Target: nuclear transport factor 2 family protein from Zoogloea, sequence MSDTHNLVVERLAISDVIISYATALDTRDWGLLRSILTDRVAIDYTSFDPDLDLEMDAAEWVHRVRGLAGFDATQHLSTNHRHHIDGDTATCISYMHAGHFLKHEGEDYACFLYGYYTSELVRSAAGWKVCKVKLSITARHGDARVFGWAFSKIP

Starting binder, a 94-residue minibinder: MEEEKRKRKLVKILADGIEIDAELDEDGDLETELEDDDRTTEVESKESEGSLKAQAFKAVFKAMEKYEDDGDDDDEFDDDVYFFIFFLLLFLDL

Backbone model:
């Protein structure tokens, strides 16, 4: 019974999951972030360095990204979604534009990242879940030191 | 070639971030501070409660900035290097 209406609904559902990843980071909603991930996740940053390719418990990945809370603010925009759905699996390419803002030693700093995610998803009883996150960074500007400063603050 | 050697040294600093004082004295860039002897006196209670990952970010980025401060104008690390180190620390299992 799958037809074009089902495909449209599934694409919207996948986009909502992908957008929730960005929303969770910016609102520090680690429960939301955990809820959209499978129990085990593949994290693939090999476009940056071939050694940055790990699998881990989703709770561990959520723990690692909590360092974003060290910024005074972050804003992740997720746009330009492209979906490929094959039964109970899917891939979504989404563009990412993220601002990172921090006051450090009395001065305001920012760093902006531009790139895209290639996400893999699986259908579960609770909806679509992300099982693989691949990030490709294409550009940045600002002061990259803010990342170390922010992550050094989070216990 | 020179970039690859510098990159390998920075990766070693990252891998040893918690024990940075033991591995970085061979070049003399970071051992000029006496904080290894004194670093535990006034802030040890706060650092003892911080995560190892947060301590690694603090130690490594502080070392990189100190290296830049001790050099001349052309010793600054590119943003690419800071980003590389950040992602390596993020992926380091501590």

The structures described here are computed models, and every shift in binding is likewise a prediction; none of it was measured.

## Round 1: position 54

The substitution was alanine 54 to serine, in the binder's helix 1. Ala54 was a small nonpolar contact, resting against target Ser152.

Predicted binding was essentially unchanged, so the starting design stayed the incumbent. In the model, Ser54 still sat against Ser152, and its side chain also hydrogen-bonded to the target backbone at Phe151, Ser152 and Ile154. Those extra bonds brought no predicted gain, perhaps because a polar side chain gives up some of its bonding with water when it is buried.

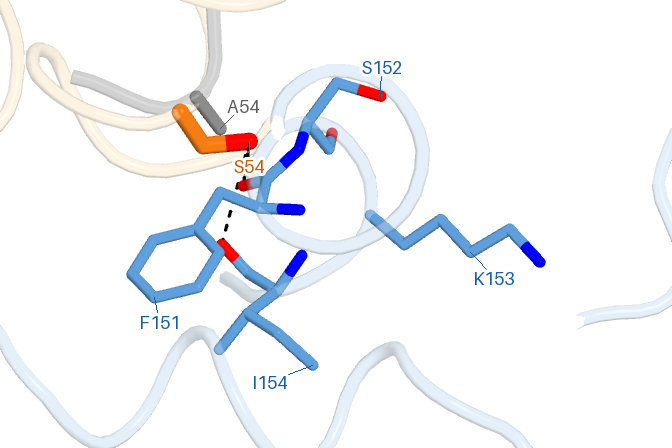
Alanine 54 to serine, with the old side chain in gray, the new one in orange and target residues Phe151, Ser152, Lys153 and Ile154 in blue. Each close-up shows one of several predicted models, with close polar atoms joined by dashes; only those that persist from model to model count as bonds in the text.

## Round 2: positions 80, 82 and 84

Three substitutions in helix 2 came together: aspartate 80 to arginine, tyrosine 82 to glutamine and phenylalanine 84 to tyrosine. Asp80 formed a salt bridge with target Arg140, Tyr82 lay against target Ala144 and Arg145, and Phe84 covered target Phe48 and Asp49.

The trio was predicted to weaken binding severely, and the incumbent stood. The model could not place this variant reliably, so there are no new contacts to read. The likeliest problem is charge, since arginine at 80 would set positive against positive at Arg140. The other two changes may have contributed, and nothing here separates them.

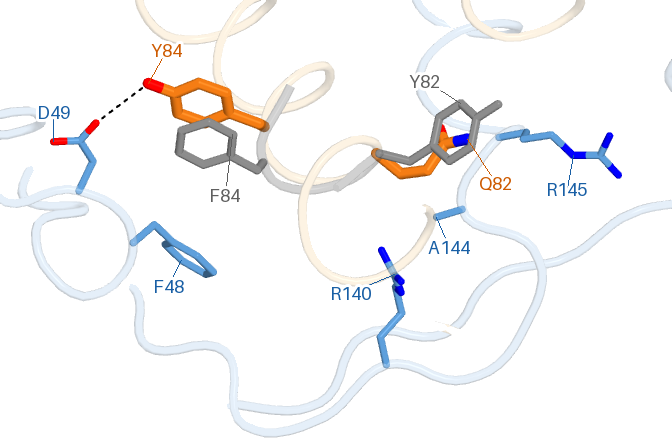
Tyrosine 82 to glutamine and phenylalanine 84 to tyrosine, near target residues Phe48, Asp49, Arg140, Ala144 and Arg145.

## Round 3: positions 87 and 92

Next came phenylalanine 87 to methionine, in helix 2, with leucine 92 to alanine, in the loop after it. Phe87 packed against target Tyr45 and Phe48. Leu92 made only marginal contact with target Arg64.

The modelled interaction got stronger, and both substitutions were carried into a new incumbent. Met87 kept the contacts with Tyr45 and Phe48, while Ala92 stayed marginal. Elsewhere, the side chain of binder Asp79 gained a hydrogen bond to the target backbone at Ala144, although Leu88 lost its packing on target Leu52 and Leu90 its packing on target Trp61. Methionine is nonpolar like phenylalanine, which probably explains why the contacts at 87 survived. The source of the gain itself is less clear, and the two changes were not tested apart.

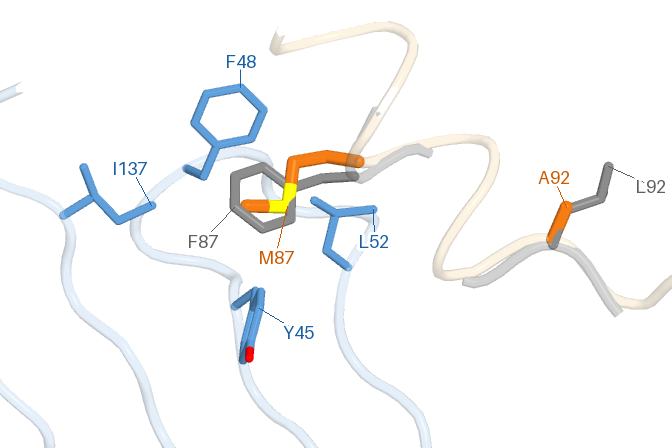
Phenylalanine 87 to methionine and leucine 92 to alanine, near target residues Tyr45, Phe48, Leu52 and Ile137.

## Round 4: positions 54, 58 and 82

This round combined alanine 54 to valine and lysine 58 to glutamate, both in helix 1, with tyrosine 82 to phenylalanine in helix 2. Ala54 and Lys58 both packed on target Ser152; Tyr82 packed on target Ala144 and Arg145.

Predicted affinity was far lower, and the incumbent was kept. No trustworthy placement emerged for the variant, so its contacts are unknown. The substitutions added bulk at 54, reversed the charge at 58 and removed a hydroxyl at 82. Any of these could have hurt, and the contacts do not say which did.

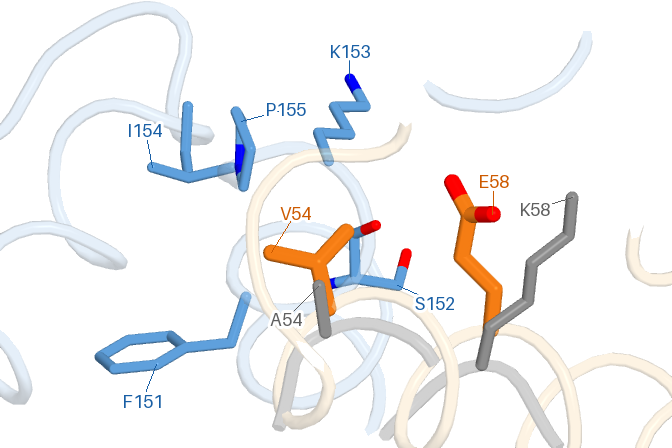
Alanine 54 to valine and lysine 58 to glutamate, with the variant laid onto the earlier design's pose, near target residues Phe151, Ser152, Lys153, Ile154 and Pro155.

## Round 5: positions 51, 79 and 91

The substitutions were serine 51 to tyrosine, in a loop, and aspartate 79 to tyrosine and phenylalanine 91 to tryptophan, both in helix 2. Ser51 packed on target Pro155. Asp79 had a salt bridge and a backbone hydrogen bond to target Arg140 and a side-chain hydrogen bond to the backbone of Ala144, despite sitting close to the like charge of target Asp143. Phe91 packed among target Ile43, Tyr45, Leu52 and Leu54, and its backbone hydrogen-bonded to Arg64.

A large predicted loss followed, leaving the incumbent in place. The complex could not be modelled with confidence. Tyrosine at 79 cannot supply the negative charge that paired with Arg140, which is one plausible cause, but the larger side chains at 51 and 91 are not excluded.

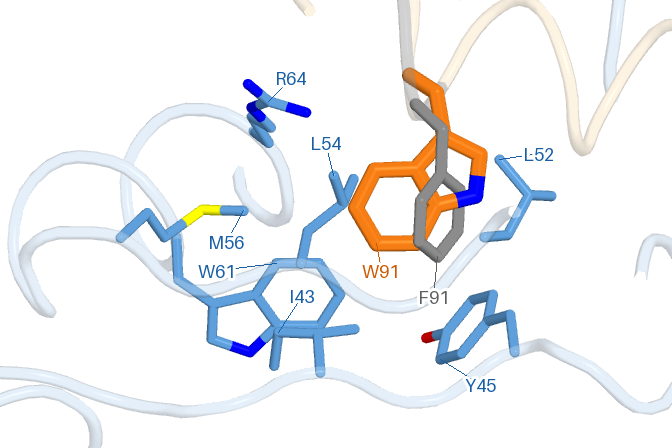
Phenylalanine 91 to tryptophan, near target residues Ile43, Tyr45, Leu52, Leu54, Met56, Trp61 and Arg64.

## Round 6: positions 86, 87 and 90

All three substitutions fell in helix 2: phenylalanine 86 to tyrosine, methionine 87 back to phenylalanine, and leucine 90 to glycine. Phe86 packed on target Phe147 and Phe151, and Met87 on target Tyr45 and Phe48. Leu90 packed on target Arg64, with its backbone hydrogen-bonded to the same residue.

Predicted binding was greatly reduced, so nothing was carried forward. Again the variant had no dependable pose. Glycine has no side chain with which to replace leucine's packing, and it tends to loosen helices, so it is a reasonable suspect, though not an isolated one.

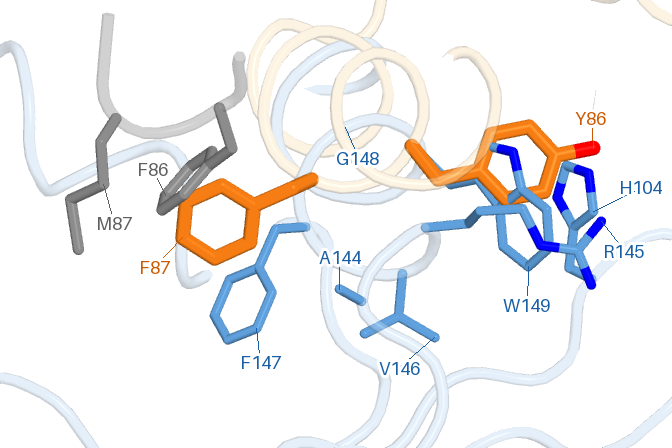
Phenylalanine 86 to tyrosine and methionine 87 to phenylalanine, with the variant laid onto the earlier design's pose, near target residues His104, Ala144, Arg145, Val146, Phe147, Gly148 and Trp149.

## Round 7: positions 45 and 50

Here serine 45 became valine, in strand 4, and glycine 50 became leucine, in a loop. Neither original residue had a lasting contact with the target.

The pair was predicted to strengthen binding and became part of the incumbent. Val45 still touched nothing steadily, but Leu50 now packed on target Lys153. Neighboring Ser51 gained two hydrogen bonds to the target backbone at Ile154, one from its own backbone and one from its side chain. Leucine probably helped by offering nonpolar surface where glycine had none, though any contribution from Val45 remains unresolved.

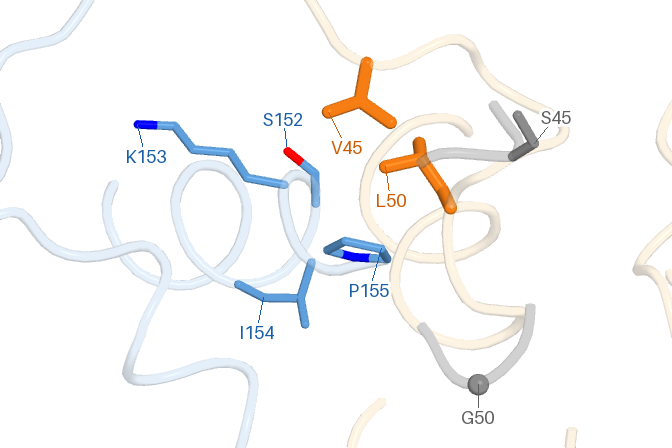
Glycine 50 to leucine and serine 45 to valine, with the old binder laid onto the new pose, near target residues Ser152, Lys153, Ile154 and Pro155.

## Round 8: positions 61, 65 and 90

Two substitutions in helix 1, phenylalanine 61 to glutamine and glutamate 65 to histidine, joined leucine 90 to isoleucine in helix 2. Phe61 packed on target Arg145 and Gly148. Glu65 both packed on and hydrogen-bonded to target Trp149. Leu90 packed on target Arg64 and made its backbone hydrogen bond there.

The modelled interaction became much weaker, and the incumbent remained. No firm pose was available for comparison. Glutamine is polar where phenylalanine offered a broad nonpolar face, which may have cost packing at 61, but the three effects cannot be untangled.

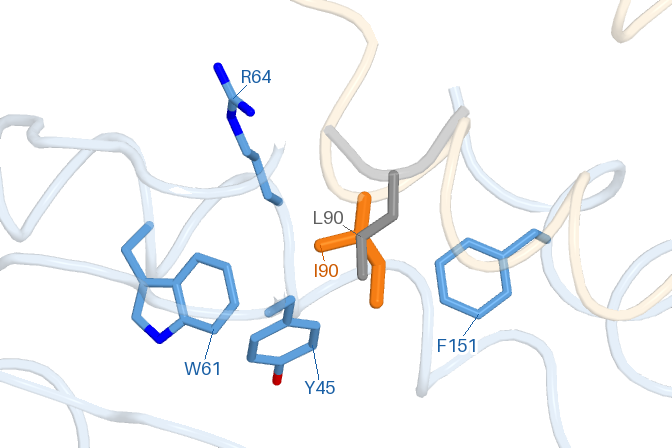
Leucine 90 to isoleucine, near target residues Tyr45, Trp61, Arg64 and Phe151.

## Round 9: positions 83, 86 and 91

Three helix 2 phenylalanines changed at once: 83 to methionine, 86 to threonine and 91 to methionine. Phe83 touched target Phe48, Leu113, Ile137, Arg140, Ala144 and Phe147. Phe86 packed on target Phe147 and Phe151. Phe91 sat among target Ile43, Tyr45, Leu52 and Leu54, with its backbone bonded to Arg64.

This was another large predicted loss, and the incumbent did not change. The variant's position on the target was too uncertain to interpret. Threonine is the smallest and most polar of the three replacements, making position 86 a natural suspect, but this round alone cannot confirm that.

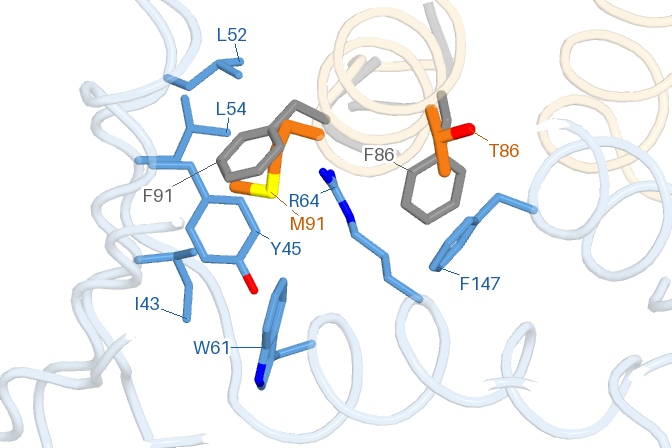
Phenylalanine 91 to methionine and phenylalanine 86 to threonine, near target residues Ile43, Tyr45, Leu52, Leu54, Trp61, Arg64 and Phe147.

## Round 10: positions 49 and 83

Glutamate 49 to glutamine, in a loop, was paired with phenylalanine 83 to valine, in helix 2. Glu49 only grazed target Pro155, whereas Phe83 had the same wide set of contacts as in the previous round.

Predicted affinity dropped sharply, and the incumbent held. The model gave no reliable new contacts. Valine is much smaller than phenylalanine and probably left part of that surface uncovered; the change at 49 looks less important but was not tested alone.

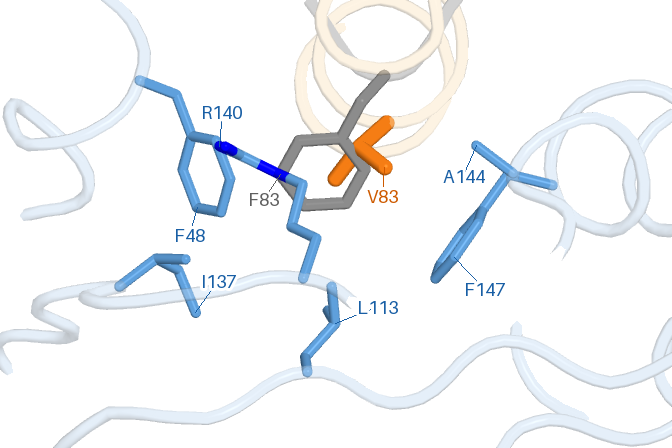
Phenylalanine 83 to valine, near target residues Phe48, Leu113, Ile137, Arg140, Ala144 and Phe147.

## Round 11: position 84

A single substitution, phenylalanine 84 to arginine, was made in helix 2. Phe84 packed on target Phe48 and Asp49.

Binding was predicted to improve, and Arg84 joined the incumbent. It kept the packing on Phe48 and formed a salt bridge with Asp49. The backbone of binder Lys58 also gained a hydrogen bond to target Ser152. The likely reason is complementary charge: arginine can pair with Asp49, as phenylalanine could not.

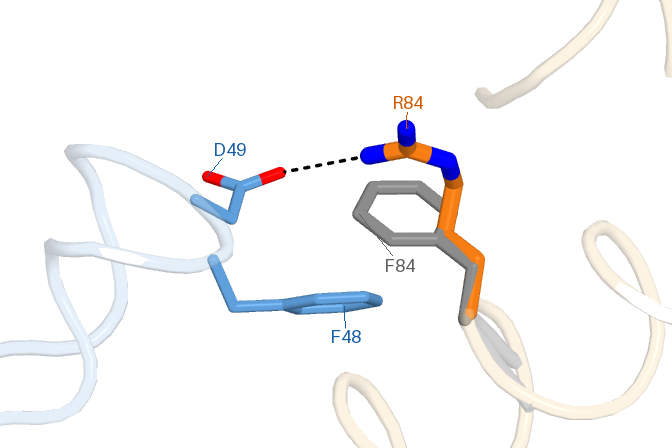
Phenylalanine 84 to arginine, near target residues Phe48 and Asp49.

## Round 12: positions 54 and 57

In helix 1, alanine 54 to serine returned, this time with phenylalanine 57 to threonine. Ala54 packed on target Ser152 and Ile154, and Phe57 on target Phe151.

The pair was predicted to weaken binding by a wide margin, so the incumbent was retained. Its pose was not dependable. Serine 54 had been neutral alone in the original background, which points toward threonine 57: a small, partly polar side chain is a poor stand-in for an aromatic ring facing Phe151. That remains an inference, because the background had since changed.

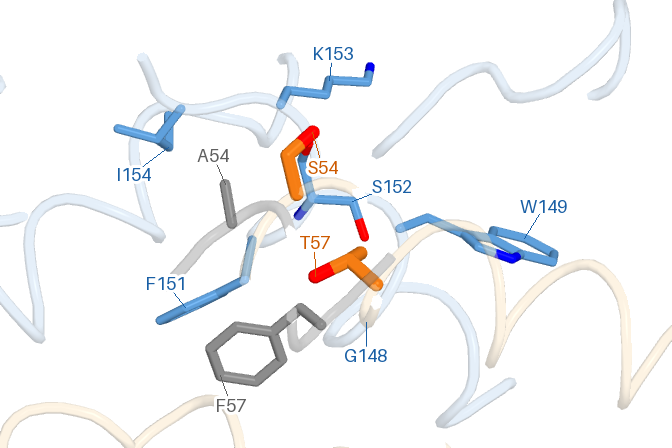
Alanine 54 to serine and phenylalanine 57 to threonine, with the variant laid onto the earlier design's pose, near target residues Gly148, Trp149, Phe151, Ser152, Lys153 and Ile154.

## Round 13: position 86

Phenylalanine 86 to isoleucine was tested alone. Phe86, in helix 2, packed on target Phe147 and Phe151.

Predicted binding was much reduced, and the incumbent survived. Ile86 nevertheless kept both contacts and added target Gly148. Other binder residues gained contacts too: Phe61 with target Trp149, Phe77 with target Arg145, and Tyr82 through a side-chain hydrogen bond to the backbone of Gly148. Against that, Leu50 lost its packing on Lys153 and Ser51 both its bonds to Ile154. The contact changes alone do not explain so large a drop; loss of the aromatic ring between two target phenylalanines may be part of it.

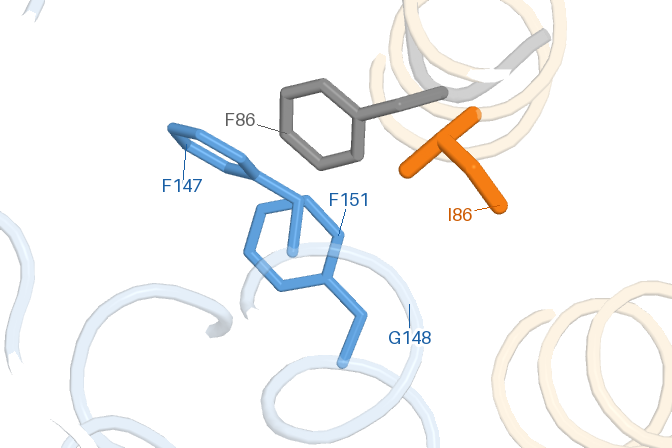
Phenylalanine 86 to isoleucine, near target residues Phe147, Gly148 and Phe151.

## Round 14: positions 58 and 93

Lysine 58 to histidine, in helix 1, accompanied aspartate 93 to asparagine, in the loop near the binder's end. Lys58 packed on target Ser152 and bonded to it through its backbone. Asp93 was only marginally in contact with target Arg64.

The predicted loss was large, and the incumbent stayed. No confident arrangement could be read. Asparagine lacks the negative charge that aspartate held near Arg64, a possible factor, but the contacts do not account for the size of the effect or divide it between the two positions.

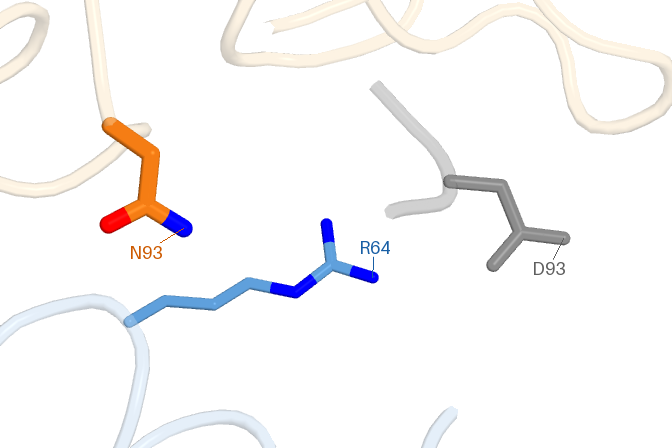
Aspartate 93 to asparagine, with the variant laid onto the earlier design's pose, near target residue Arg64.

## Round 15: position 83

Phenylalanine 83 to methionine appeared by itself. Phe83 still packed on target Phe48, Leu113, Ile137, Arg140, Ala144 and Phe147.

Predicted binding was about the same, so the incumbent was not replaced. Met83 kept Phe48, Ala144 and Phe147 but lost the other three. Binder Leu88 gained packing on target Asp49 and Leu52, and Leu90 on target Phe151, while Ser51, Ala54 and Lys58 each gave up a contact. Methionine is nonpolar and fairly long, so it could plausibly cover enough of the surface to break even.

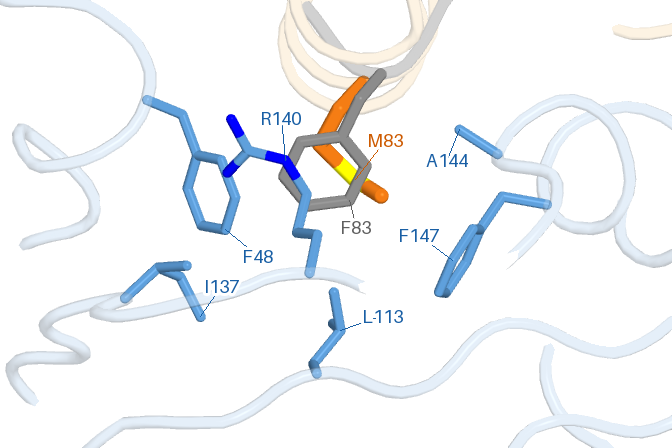
Phenylalanine 83 to methionine, near target residues Phe48, Leu113, Ile137, Arg140, Ala144 and Phe147.

## Round 16: positions 54, 61 and 92

Alanine 54 to tyrosine and phenylalanine 61 to threonine, in helix 1, came with alanine 92 to tyrosine, in the final loop. Ala54 packed on target Ser152 and Ile154, Phe61 on target Arg145 and Gly148, and Ala92 was at the fringe of target Arg64.

Predicted affinity was far lower, and the incumbent went on unchanged. The variant lacked a credible pose. Tyrosine is far bulkier than alanine and may not fit against Ser152, while threonine gives up most of the nonpolar surface at 61. Their shares are unknown.

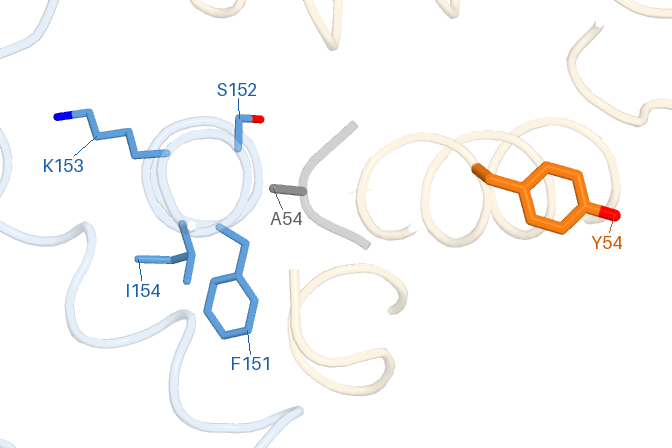
Alanine 54 to tyrosine, with the variant laid onto the earlier design's pose, near target residues Phe151, Ser152, Lys153 and Ile154.

## Round 17: positions 86 and 90

Phenylalanine 86 to isoleucine returned alongside leucine 90 to phenylalanine, both in helix 2. Phe86 packed on target Phe147 and Phe151; Leu90 packed on target Arg64 and hydrogen-bonded to it through its backbone.

The modelled interaction was much weaker, and neither substitution was kept. The binder shifted on the target. Ile86 touched Phe147, Gly148 and Phe151, while Phe90 moved to target Val65, Gly67 and Phe151 and lost its links to Arg64. Isoleucine 86 had already been costly alone, so the larger ring at 90 evidently did not rescue it, and its own effect stays open.

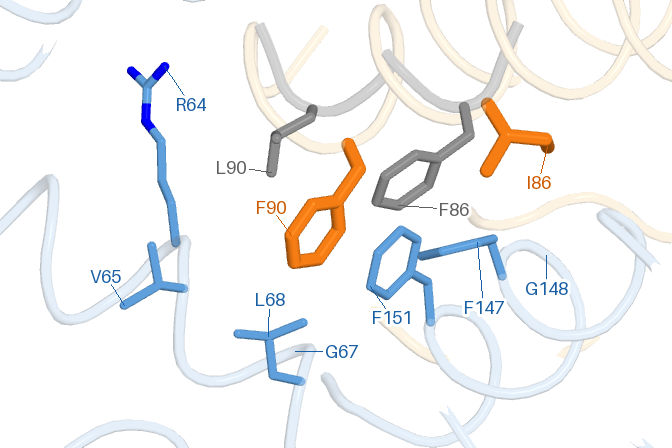
Leucine 90 to phenylalanine and phenylalanine 86 to isoleucine, near target residues Arg64, Val65, Gly67, Leu68, Phe147, Gly148 and Phe151.

## Round 18: positions 53, 83 and 91

Lysine 53 to arginine, in helix 1, was combined with phenylalanine 83 to methionine and phenylalanine 91 to methionine, in helix 2. Lys53 had a salt bridge with target Glu60 and packed on target His63 and Arg64, despite the like charge of Arg64. Phe83 and Phe91 had their familiar nonpolar contacts.

Binding was predicted to strengthen, and all three substitutions entered the incumbent. Arg53 preserved the salt bridge and the packing on Arg64. Met83 held Phe48, Ala144 and Phe147. Met91 kept its four nonpolar neighbors and its backbone bond to Arg64, and added target Trp61. The side chain of Arg84 gained a hydrogen bond to the backbone of Phe48, though Ser51 lost its bonds to Ile154. Since methionine 83 had been neutral alone against this same incumbent, the gain probably came from 53, 91 or the combination.

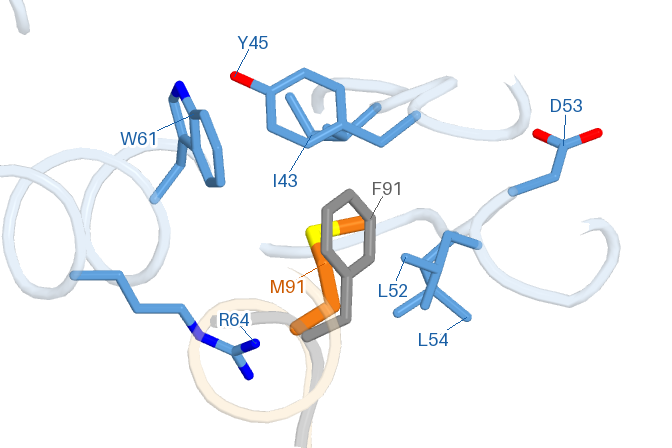
Phenylalanine 91 to methionine, near target residues Ile43, Tyr45, Leu52, Asp53, Leu54, Trp61 and Arg64.

## The final design

The round 18 design was the overall best, with predicted binding far stronger than the starting design's: MEEEKRKRKLVKILADGIEIDAELDEDGDLETELEDDDRTTEVEVKESELSLRAQAFKAVFKAMEKYEDDGDDDDEFDDDVYMRIFMLLLMADL

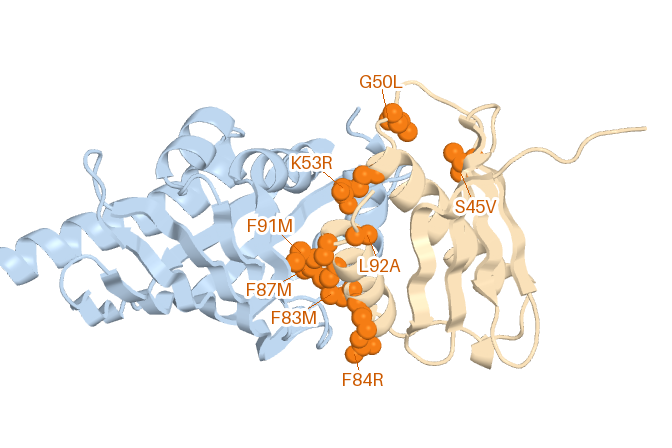
The whole final complex, with the target in pale blue, the binder in pale orange and the side chains that differ from the start shown as orange spheres.

## What this target wants from a binder

The predictions favor a nonpolar core along helix 2, with charged residues matched to the target around it. Position 86 gives the clearest lesson: keep phenylalanine against target Phe147 and Phe151. Isoleucine was costly alone, and tyrosine and threonine appeared only in losing combinations. Position 83 is more tolerant, accepting phenylalanine or methionine, while valine was part of a losing pair. Methionine at 87 and 91 belonged to improved designs, facing Tyr45 and Phe48 in one case and the Ile43, Tyr45, Leu52, Leu54 and Trp61 patch in the other. Leucine is the safe choice at 90, since glycine, isoleucine and phenylalanine all came in losing sets, though none was tested alone.

On helix 1, the predictions favor phenylalanine at 57 and 61, a small residue at 54 and glutamate at 65, near Trp149. Serine was neutral at 54; the larger valine and tyrosine appeared only in losing groups. Lysine 58 is also best left alone, with the same caution about combined changes.

For charge, aspartates at 79 and 80 suit target Arg140, and arginine at 53 can pair with Glu60. Arginine 84 has the best support, having improved predicted binding by itself beside Asp49. In the loop, leucine 50 offers useful packing on Lys153.

What to avoid, on these predictions, is placing positive charge opposite Arg140, trimming or polarizing the phenylalanines at 57, 61 and 86, and adding bulk at 54. Except at 86, those warnings rest on combined substitutions, so single changes would be the best way to test them.